Scientist: A tyrosine on one of the target's helices lies against the nanobody's CDR1 and CDR2 loops, in a site that mixes greasy side chains with arginines and lysines. The target is a CobQ/CobB/MinD/ParA nucleotide binding domain-containing protein from Arcobacteraceae.

Target sequence: MSNLTIITFANFRSGGKSSAARLLAERTKSSILNFDTQRDAEHYNAVNTINIQENKTIRRNDKELILSDDLTEQTISSKSGFLICDLGGYFDPRVNELESDFYMLPSFTDYESIRETLRTAKYILKKLPRAKIVFILNFAFLTTSKEREKAAEDFKEQLEINMLDQYKTILMPRSNIFAKLVNDLKKEEDLINENRTLKSSYKGVRTFVDELADTINYKG

Starting nanobody: QVQLVESGGGSVQAGGSLRLSCAASGKISIYWDMGWFRQAPGKEREGVAALFRYSGSTYYADSVKGRFTVSLDNAKNTVYLQMNSLKPEDTALYYCAADLWLGDNLDDPDWYDYWGQGTQVTVSA

Predicted structure:
């Protein structure tokens, strides 16, 4: 049994975390632990989602994640060797209680999203200076290649100014496939087989998911 | 590679006024908030005033509220602290600070990584 790899998706503001987390969970055949108390998460495309109560304290060892409160202790293991933690789109101090192997920080491209993404990174690093941060720049609201190119350049400049440029940025394409996966409870391959006009849009999503998987050293 | 340089400190009698300036140069993030801290001899550094750049919201320590005003000139990348009705208790080394700040911590020095050298303010009785 391999050691457990924990990937935490976090941002103090919503950046499209659910779609990226679900796609990575589907690729790695992993469960998602949902810490976002402001919404229920449901199972999508056979991805097992476990809702975690606010009062739980979180710890880990090499094999398991451990949840406890005043009365009980529960362990969660992973047959795939991966667990994906999806924190809420707000400040959650539990982001530093769990030493994750990777911290995925999705961000939209508007002012407040980028600001909160940079703040989330700095918050994590102040408590966990060796944390492996991965930025995900989400182009959901940018319709032209020129806008997307400028947004990526501007984001890189802000990483340099804030001394965060040693960390990788993965570009998340604009695609209606993300919404279909969330809303229609379908696997990505099923969507391709049903609609051939989605093929080129799906290539961009597959490239994104491949890059996520490569970043966490998944060898599927 | 940011530099924050304070100026405007000095000596003044109680009841007087001073205006501190902090000029920022180098690579400045549009996402930083800016603030003023002070440290009296033998005491910990404390937040005095801060400005949230996006909304223009301000924070003031209770001890200076109504007497001090923080403002920002974006074109000059300069933050100001207008200090009126000064008291001997305001005697301290005043620091300008900038960073991405977290939540309601505009007055918390642990969340600021970029600081000026400080400018001394002395208020005599």
């Amino acid at each position: 049994m391999s050691n457990l790899t924990i990937i935490t998706f976090a941002n103090f503001r919503s950046g499209g975390k659910s779609s990226a987390a679900r796609l990575l969970a589907e690729r790695t055949k992993s469960s998602i632990l949902n810490f976002d108390t402001q919404r229920d998460a449901e199972h999508y495309n056979a991805v097992n989602t476990i809702n975690i109560q606010e009062n739980k304290t979180i710890r880990r060892n090499d094999k398991e994640l451990i949840l406890s409160d005043d009365l009980t202790e529960q362990t969660i293991s992973s047959k795939s060797g991966f667990l994906i933690c999806d924190l809420g789109g707000y400040f959650d101090p539990r982001v530093n209680e769990l030493e994750s192997d990777f911290y995925m920080l999705p961000s939209f491209t508007d002012y407040e999203s980028i600001r909160e993404t940079l703040r989330t990174a700095k918050y994590i690093l102040k408590k966990l200076p060796r944390a492996k941060i991965v930025f995900i720049l989400n182009f959901a609201f940018l319709t032209t290649s020129k806008e997307r190119e400028k947004a990526a350049e501007d984001f890189k400049e802000q990483l340099e100014i804030n001394m965060l440029d040693q960390y990788k940025t993965i570009l998340m394409p604009r695609s209606n496939i993300f919404a279909k996966l969330v809303n229609d409870l379908k696997k990505e391959e099923d969507l391709i087989n049903e609609n051939r006009t989605l093929k080129s849009s799906y290539k961009g999503v597959r490239t994104f998911v491949d890059e996520l998987a490569d970043t966490i050293n998944y060898k599927g | 590679q940011v530099q924050l340089v304070e100026s405007g400190g000095g000596s003044v009698q109680a009841g007087g006024s001073l205006r501190l300036s902090c000029a920022a140069s180098g690579k400045i993030s549009i996402y930083w908030d800016m603030g003023w801290f002070r440290q009296a001899p033998g005491k910990e550094r404390e937040g005095v005033a801060a400005l949230f750049r996006y909304s223009g919201s301000t924070y003031y320590a209770d001890s200076v509220k109504g007497r001090f005003t923080v403002s920002l000139d974006n074109a000059k990348n300069t933050v100001y602290l207008q200090m009126n009705s000064l008291k001997p208790e305001d005697t301290a080394l005043y620091y300008c600070a900038a960073d991405l700040w977290l939540g309601d911590n505009l007055d918390d020095p642990d969340w600021y990584d970029y600081w000026g050298q400080g400018t001394q303010v002395t208020v005599s009785a």

Numbering runs sequentially along each chain, with no antibody scheme. How are the mutants judged?

Colleague: Every structure and outcome here is computed, not measured. Each mutant is built on and compared with the parent sequence, meaning the best design so far.

Scientist: Does S29N+D110Y bind more tightly or more loosely than the starting nanobody?

Colleague: Far more loosely, by prediction. Binder S29 hydrogen-bonds to target Q158, and binder D110 has a backbone hydrogen bond with target K126. The mutant cannot be placed reliably on the target, so its contacts are unknown and neither substitution can be singled out.

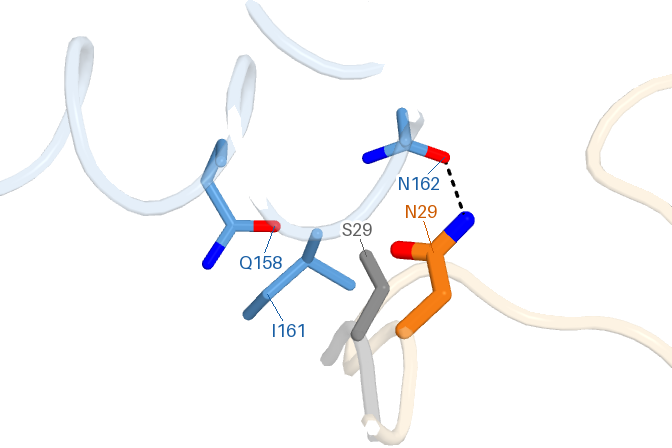
S29N beside target Q158, I161 and N162, with the old side chain gray, the new one orange and target residues blue. In every panel, a dashed line is a polar contact in that particular model; some don't hold up in repeat predictions, and the text doesn't count them.

Scientist: Tighter or looser binding after D99S?

Colleague: Much looser, the prediction says. D99 in CDR3 forms a salt bridge with target K122, and with serine no dependable binding geometry emerges. Losing the negative charge probably removes an anchor that this parent sequence relies on.

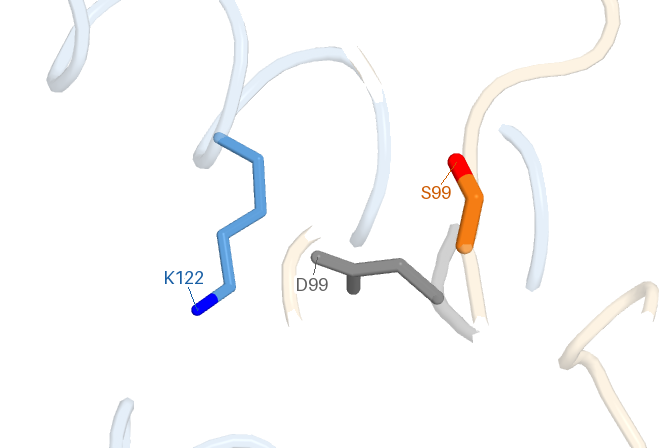
D99S beside target K122.

Scientist: Is F52E+W101I neutral as far as binding goes?

Colleague: No, it is predicted to be beneficial, and it becomes the parent sequence. In CDR2, F52 rests against target R115, whereas E52 forms a salt bridge with it. In CDR3, W101 only grazes target R119, while the smaller I101 packs against target K122. Binder L100 also gains contact with target N162. Charge pairing and a better fit along the lysine's carbon stem may both contribute.

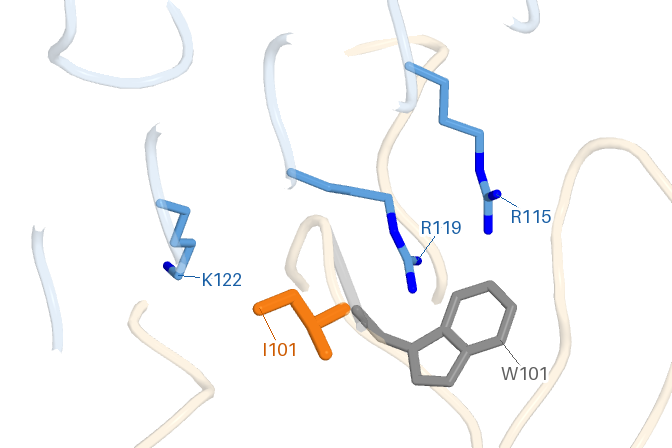
W101I with target R115, R119 and K122.

Scientist: Rank D33Q+W111F against the parent sequence: which binds more strongly?

Colleague: The parent sequence, by a wide predicted margin. There, D33 in CDR1 pairs with target R115, and W111 in CDR3 lies against target Y123, K126 and K127. The mutant has no trustworthy placement. Glutamine gives up the charge and phenylalanine offers less surface, but their effects are not separated here.

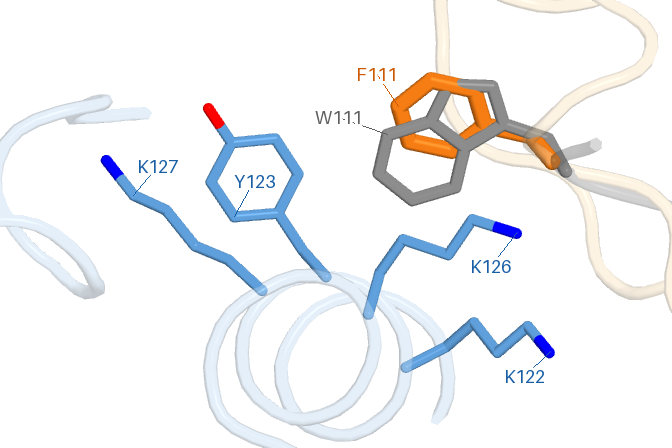
W111F with target K122, Y123, K126 and K127.

Scientist: Explain what S57R+D99S does to binding.

Colleague: It impairs predicted binding. Position 57 in CDR2 makes no lasting target contact as either residue. S99 hydrogen-bonds to target K122, replacing the aspartate's packing and salt bridge, and binder S29 gains a hydrogen bond to target N162. Given the result for D99S alone, the lost charge is the likelier cause.

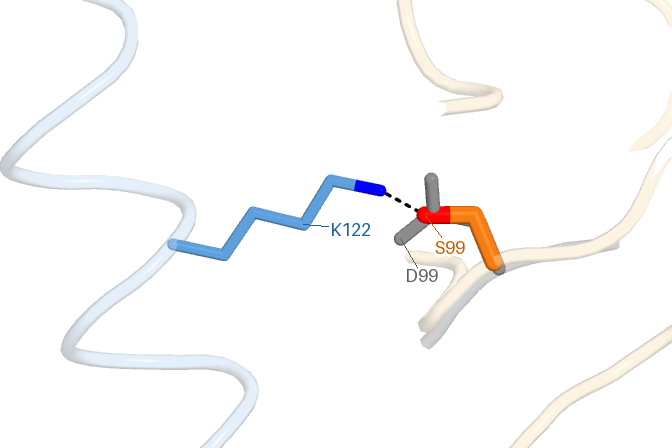
D99S and target K122.

Scientist: Is the interaction likely to be reinforced by I101F+Y114E?

Colleague: No, it is predicted to be severely undermined. In CDR3, I101 sits against target K122, while Y114 hydrogen-bonds to the backbone of target I161 and leans on target M163. No convincing complex emerges for the mutant. A ring at 101 may crowd the interface, and glutamate seems a poor partner for methionine.

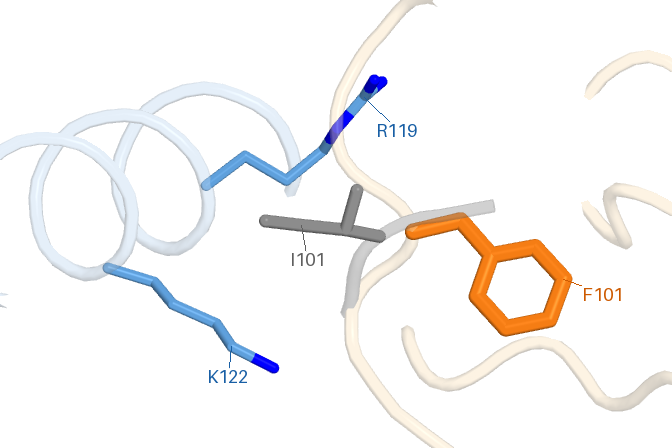
I101F near target R119 and K122.

Scientist: Does the Y112V mutant bind more tightly or more loosely than the parent sequence?

Colleague: More tightly, as modelled, so Y112V is carried forward. Neither tyrosine nor valine at this CDR3 position touches the target consistently, and binder Y114 loses its packing with target M163. The contacts don't explain the gain.

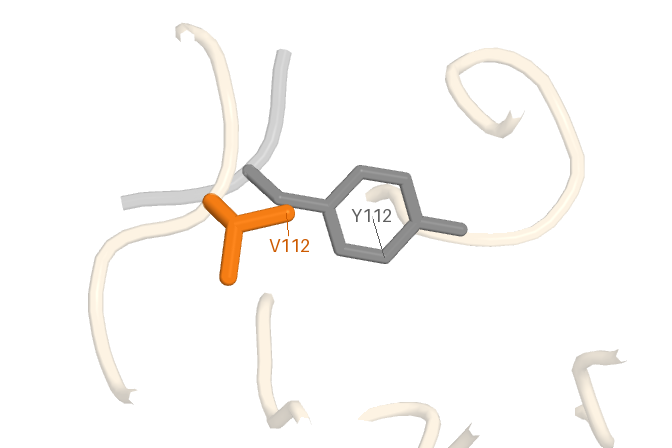
Y112V, with no target residue close enough to be drawn.

Scientist: Tighter or looser after I30R+W111F?

Colleague: Tighter in the prediction, and both substitutions join the parent sequence. R30 in CDR1 keeps the isoleucine's packing and backbone hydrogen bond with target Y111. Binder F111 still touches target K126, but gives up the tryptophan's contacts with target K122 and Y123. The salt bridge from binder D99 to target K122 goes too, as does the backbone hydrogen bond between binder D110 and target K126.

In exchange, binder E52 adds a salt bridge to target R119, and binder Y54 hydrogen-bonds to target E112 and packs against target R115. The grip seems to shift toward CDR2, though neither substitution can take sole credit.

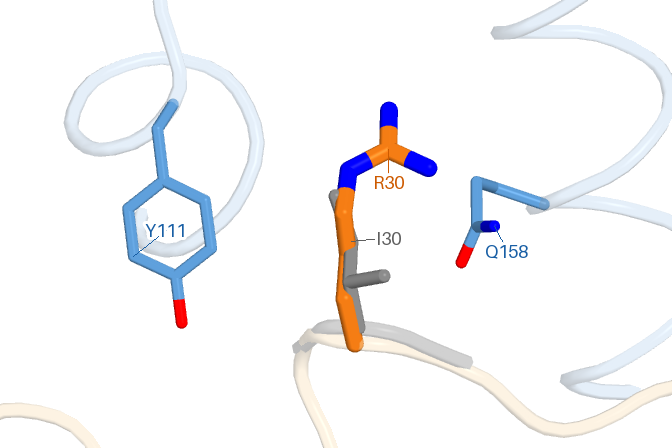
I30R beside target Y111 and Q158.

Scientist: Is K27H+W32H a neutral change?

Colleague: No, it is computed to be highly detrimental. In CDR1, H27 touches target I161 just as the lysine does. H32 keeps the hydrogen bond to target N162 but loses the tryptophan's packing against I161. Uncovering that hydrophobic side chain may be the cost, and binder D99 regaining its salt bridge with target K122 does not make up for it.

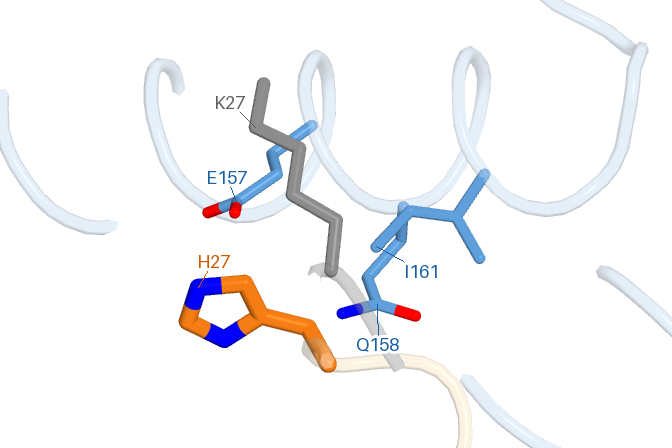
K27H near target E157, Q158 and I161, with the old binder laid onto the new pose.

Scientist: Which binds more strongly, Y31N or the parent sequence?

Colleague: The parent sequence is predicted to be far stronger. Y31 in CDR1 nestles among target Y111, I114, R115, L118 and Q158. Asparagine hydrogen-bonds to Y111 and Q158 and still touches Y111 and R115, but no longer reaches I114 or L118. Salt bridges appear from binder K27 to target E157 and from binder D33 to target R115. Added polar contacts apparently cannot replace a ring covering this hydrophobic patch.

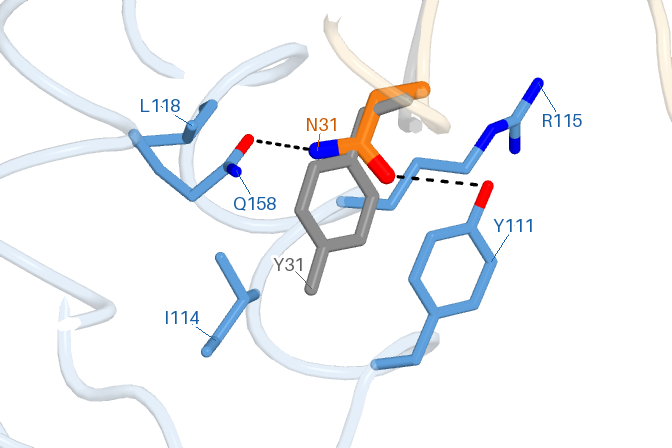
Y31N among target Y111, I114, R115, L118 and Q158.

Scientist: What does N105W do to binding?

Colleague: It weakens modelled binding. N105 in CDR3 hydrogen-bonds to target K126, whereas tryptophan lies against K122 and K126. Binder D99 recovers its salt bridge with K122, but binder D104 loses its backbone hydrogen bond with K126, binder D108 its packing there, and binder E52 its bridge to target R119. The bulky ring probably disturbs a polar network around the lysine.

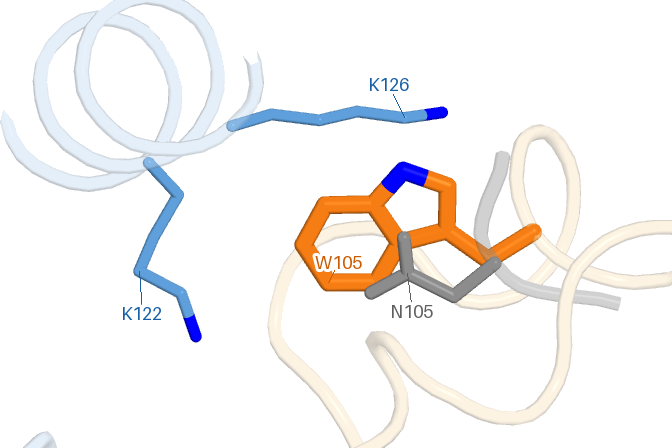
N105W beside target K122 and K126.

Scientist: Is K27L+R30I likely to reinforce the interaction?

Colleague: No, it is expected to undermine it badly. Binder K27 rests on target I161 and binder R30 on target Y111, while the mutant's position is too uncertain to read contacts from. Isoleucine at 30 makes those same Y111 contacts in earlier parent sequences, so the size of the drop is unexplained.

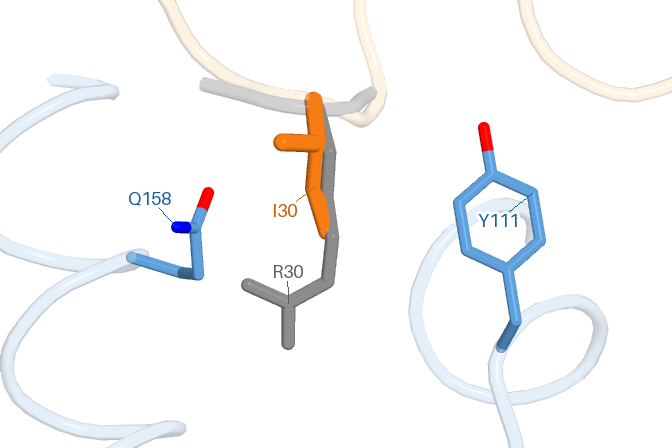
R30I beside target Y111 and Q158.

Scientist: Does Y31F+L100F bind more tightly or more loosely?

Colleague: Far more loosely, according to the prediction, with no reliable arrangement of the complex. Binder Y31 covers the patch around target I114 and L118. L100 in CDR3 fits against target L118, K122 and N162 and has a backbone hydrogen bond with R119. The missing hydroxyl at 31, the extra bulk at 100, or both could be responsible.

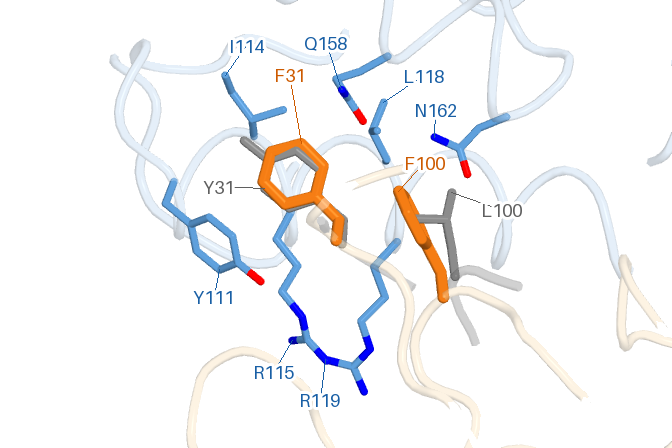
Y31F+L100F with target Y111, I114, R115, L118, R119, Q158 and N162.

Scientist: Tighter or looser with I28V+Y54H?

Colleague: Neither, really: predicted binding is about the same, and the parent sequence stays. Either residue at binder position 28 only brushes target I161. H54, like the tyrosine, packs against target Y111, E112 and R115 and hydrogen-bonds to E112, suggesting that another polar ring can do this job.

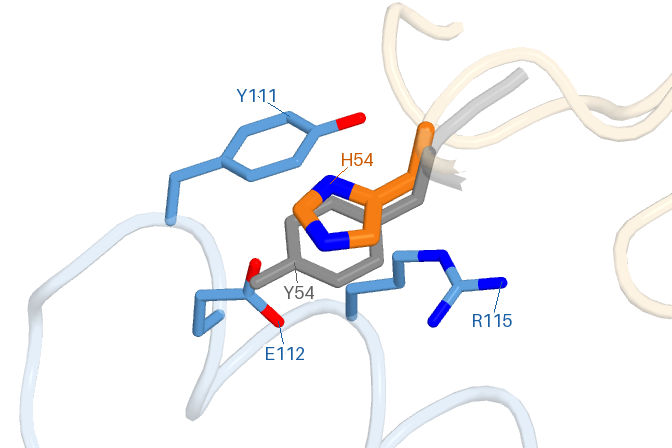
Y54H with target Y111, E112 and R115.

Scientist: Is S29R+R30K neutral for binding?

Colleague: No, the predicted harm is large. The parent sequence has S29 hydrogen-bonded to target Q158 and R30 against target Y111, but the mutant finds no credible fit. Both mutants that enlarge S29 fare poorly, which hints at limited room, although each carries another substitution.

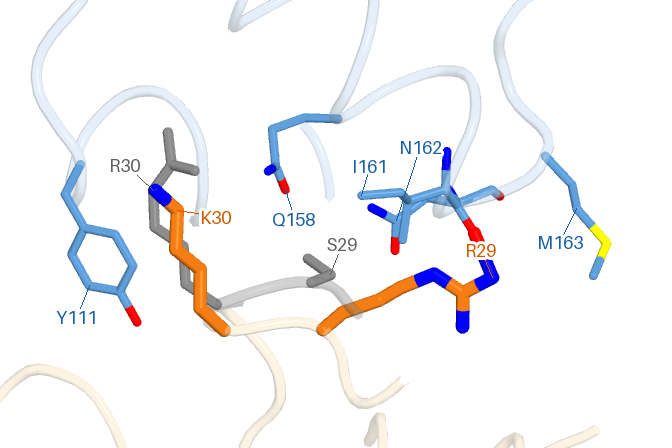
S29R+R30K near target Y111, Q158, I161, N162 and M163.

Scientist: How does R30G+E52L rank against the parent sequence?

Colleague: The parent sequence binds much more strongly in the prediction. G30 keeps the backbone hydrogen bond with target Y111 but has no side chain to pack there. L52 loses the salt bridges to target R115 and R119 and makes no stable contact instead. Binder I101 and D104 also let go of target Y123, although binder D33 gains a bridge to R115. Lost packing and lost charge pairing plausibly both matter.

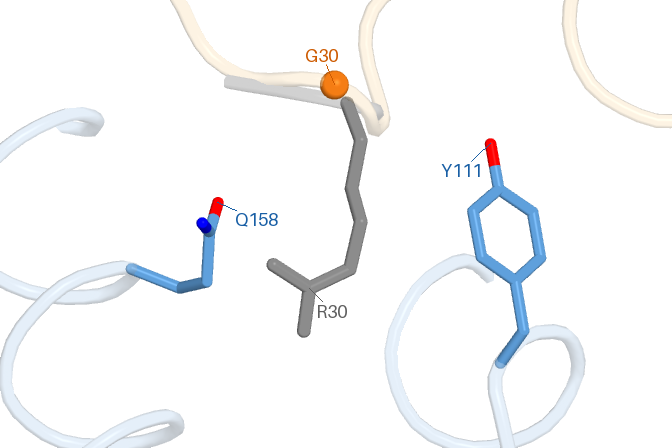
R30G beside target Y111 and Q158.

Scientist: Which design is best overall?

Colleague: The one carrying I30R+F52E+W101I+W111F+Y112V. It is predicted to bind far better than the start, and its interface is modelled with confidence.

Final sequence: QVQLVESGGGSVQAGGSLRLSCAASGKISRYWDMGWFRQAPGKEREGVAALERYSGSTYYADSVKGRFTVSLDNAKNTVYLQMNSLKPEDTALYYCAADLILGDNLDDPDFVDYWGQGTQVTVSA

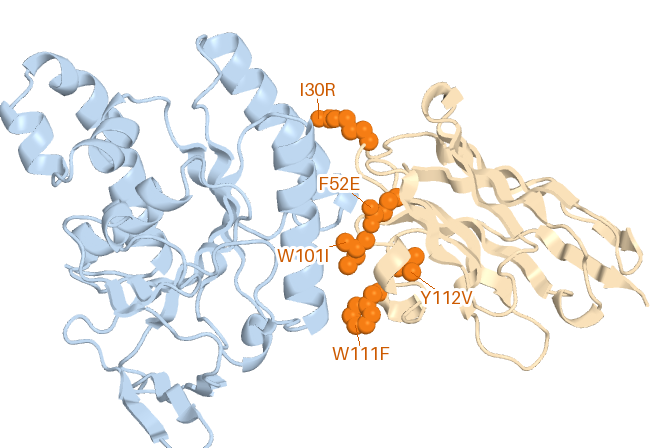
The whole final complex, with the target pale blue, the binder pale orange and side chains that differ from the start as orange spheres.

Scientist: What does this target want from a binder?

Colleague: In CDR1, the predictions favor large rings over the hydrophobic patches: Y31 on target I114 and L118, and W32 on target I161, with a hydrogen bond to N162. Around them, K27 leans on target I161, a small S29 bonds to target Q158, and R30 packs against target Y111.

They also favor acids facing the basic helix: E52 with target R115 and R119, D33 with R119, D113 with K122, and D108 with K126. Binder D99 matters early, but its salt bridge is absent from the final design. Binder position 54 suits a ring that can hydrogen-bond to target E112. In CDR3, aliphatic L100 and I101 lie along the helix, polar D104 and N105 join F111 around target K126, and Y114 meets target I161 and M163.

The predictions argue against shrinking the ring at binder position 31 or putting a bulky one at 105. Less certainly, because those substitutions come in pairs, they disfavor enlarging 29, 100 or 101, replacing K27, W32 or Y114, and removing the acids at 33 and 52.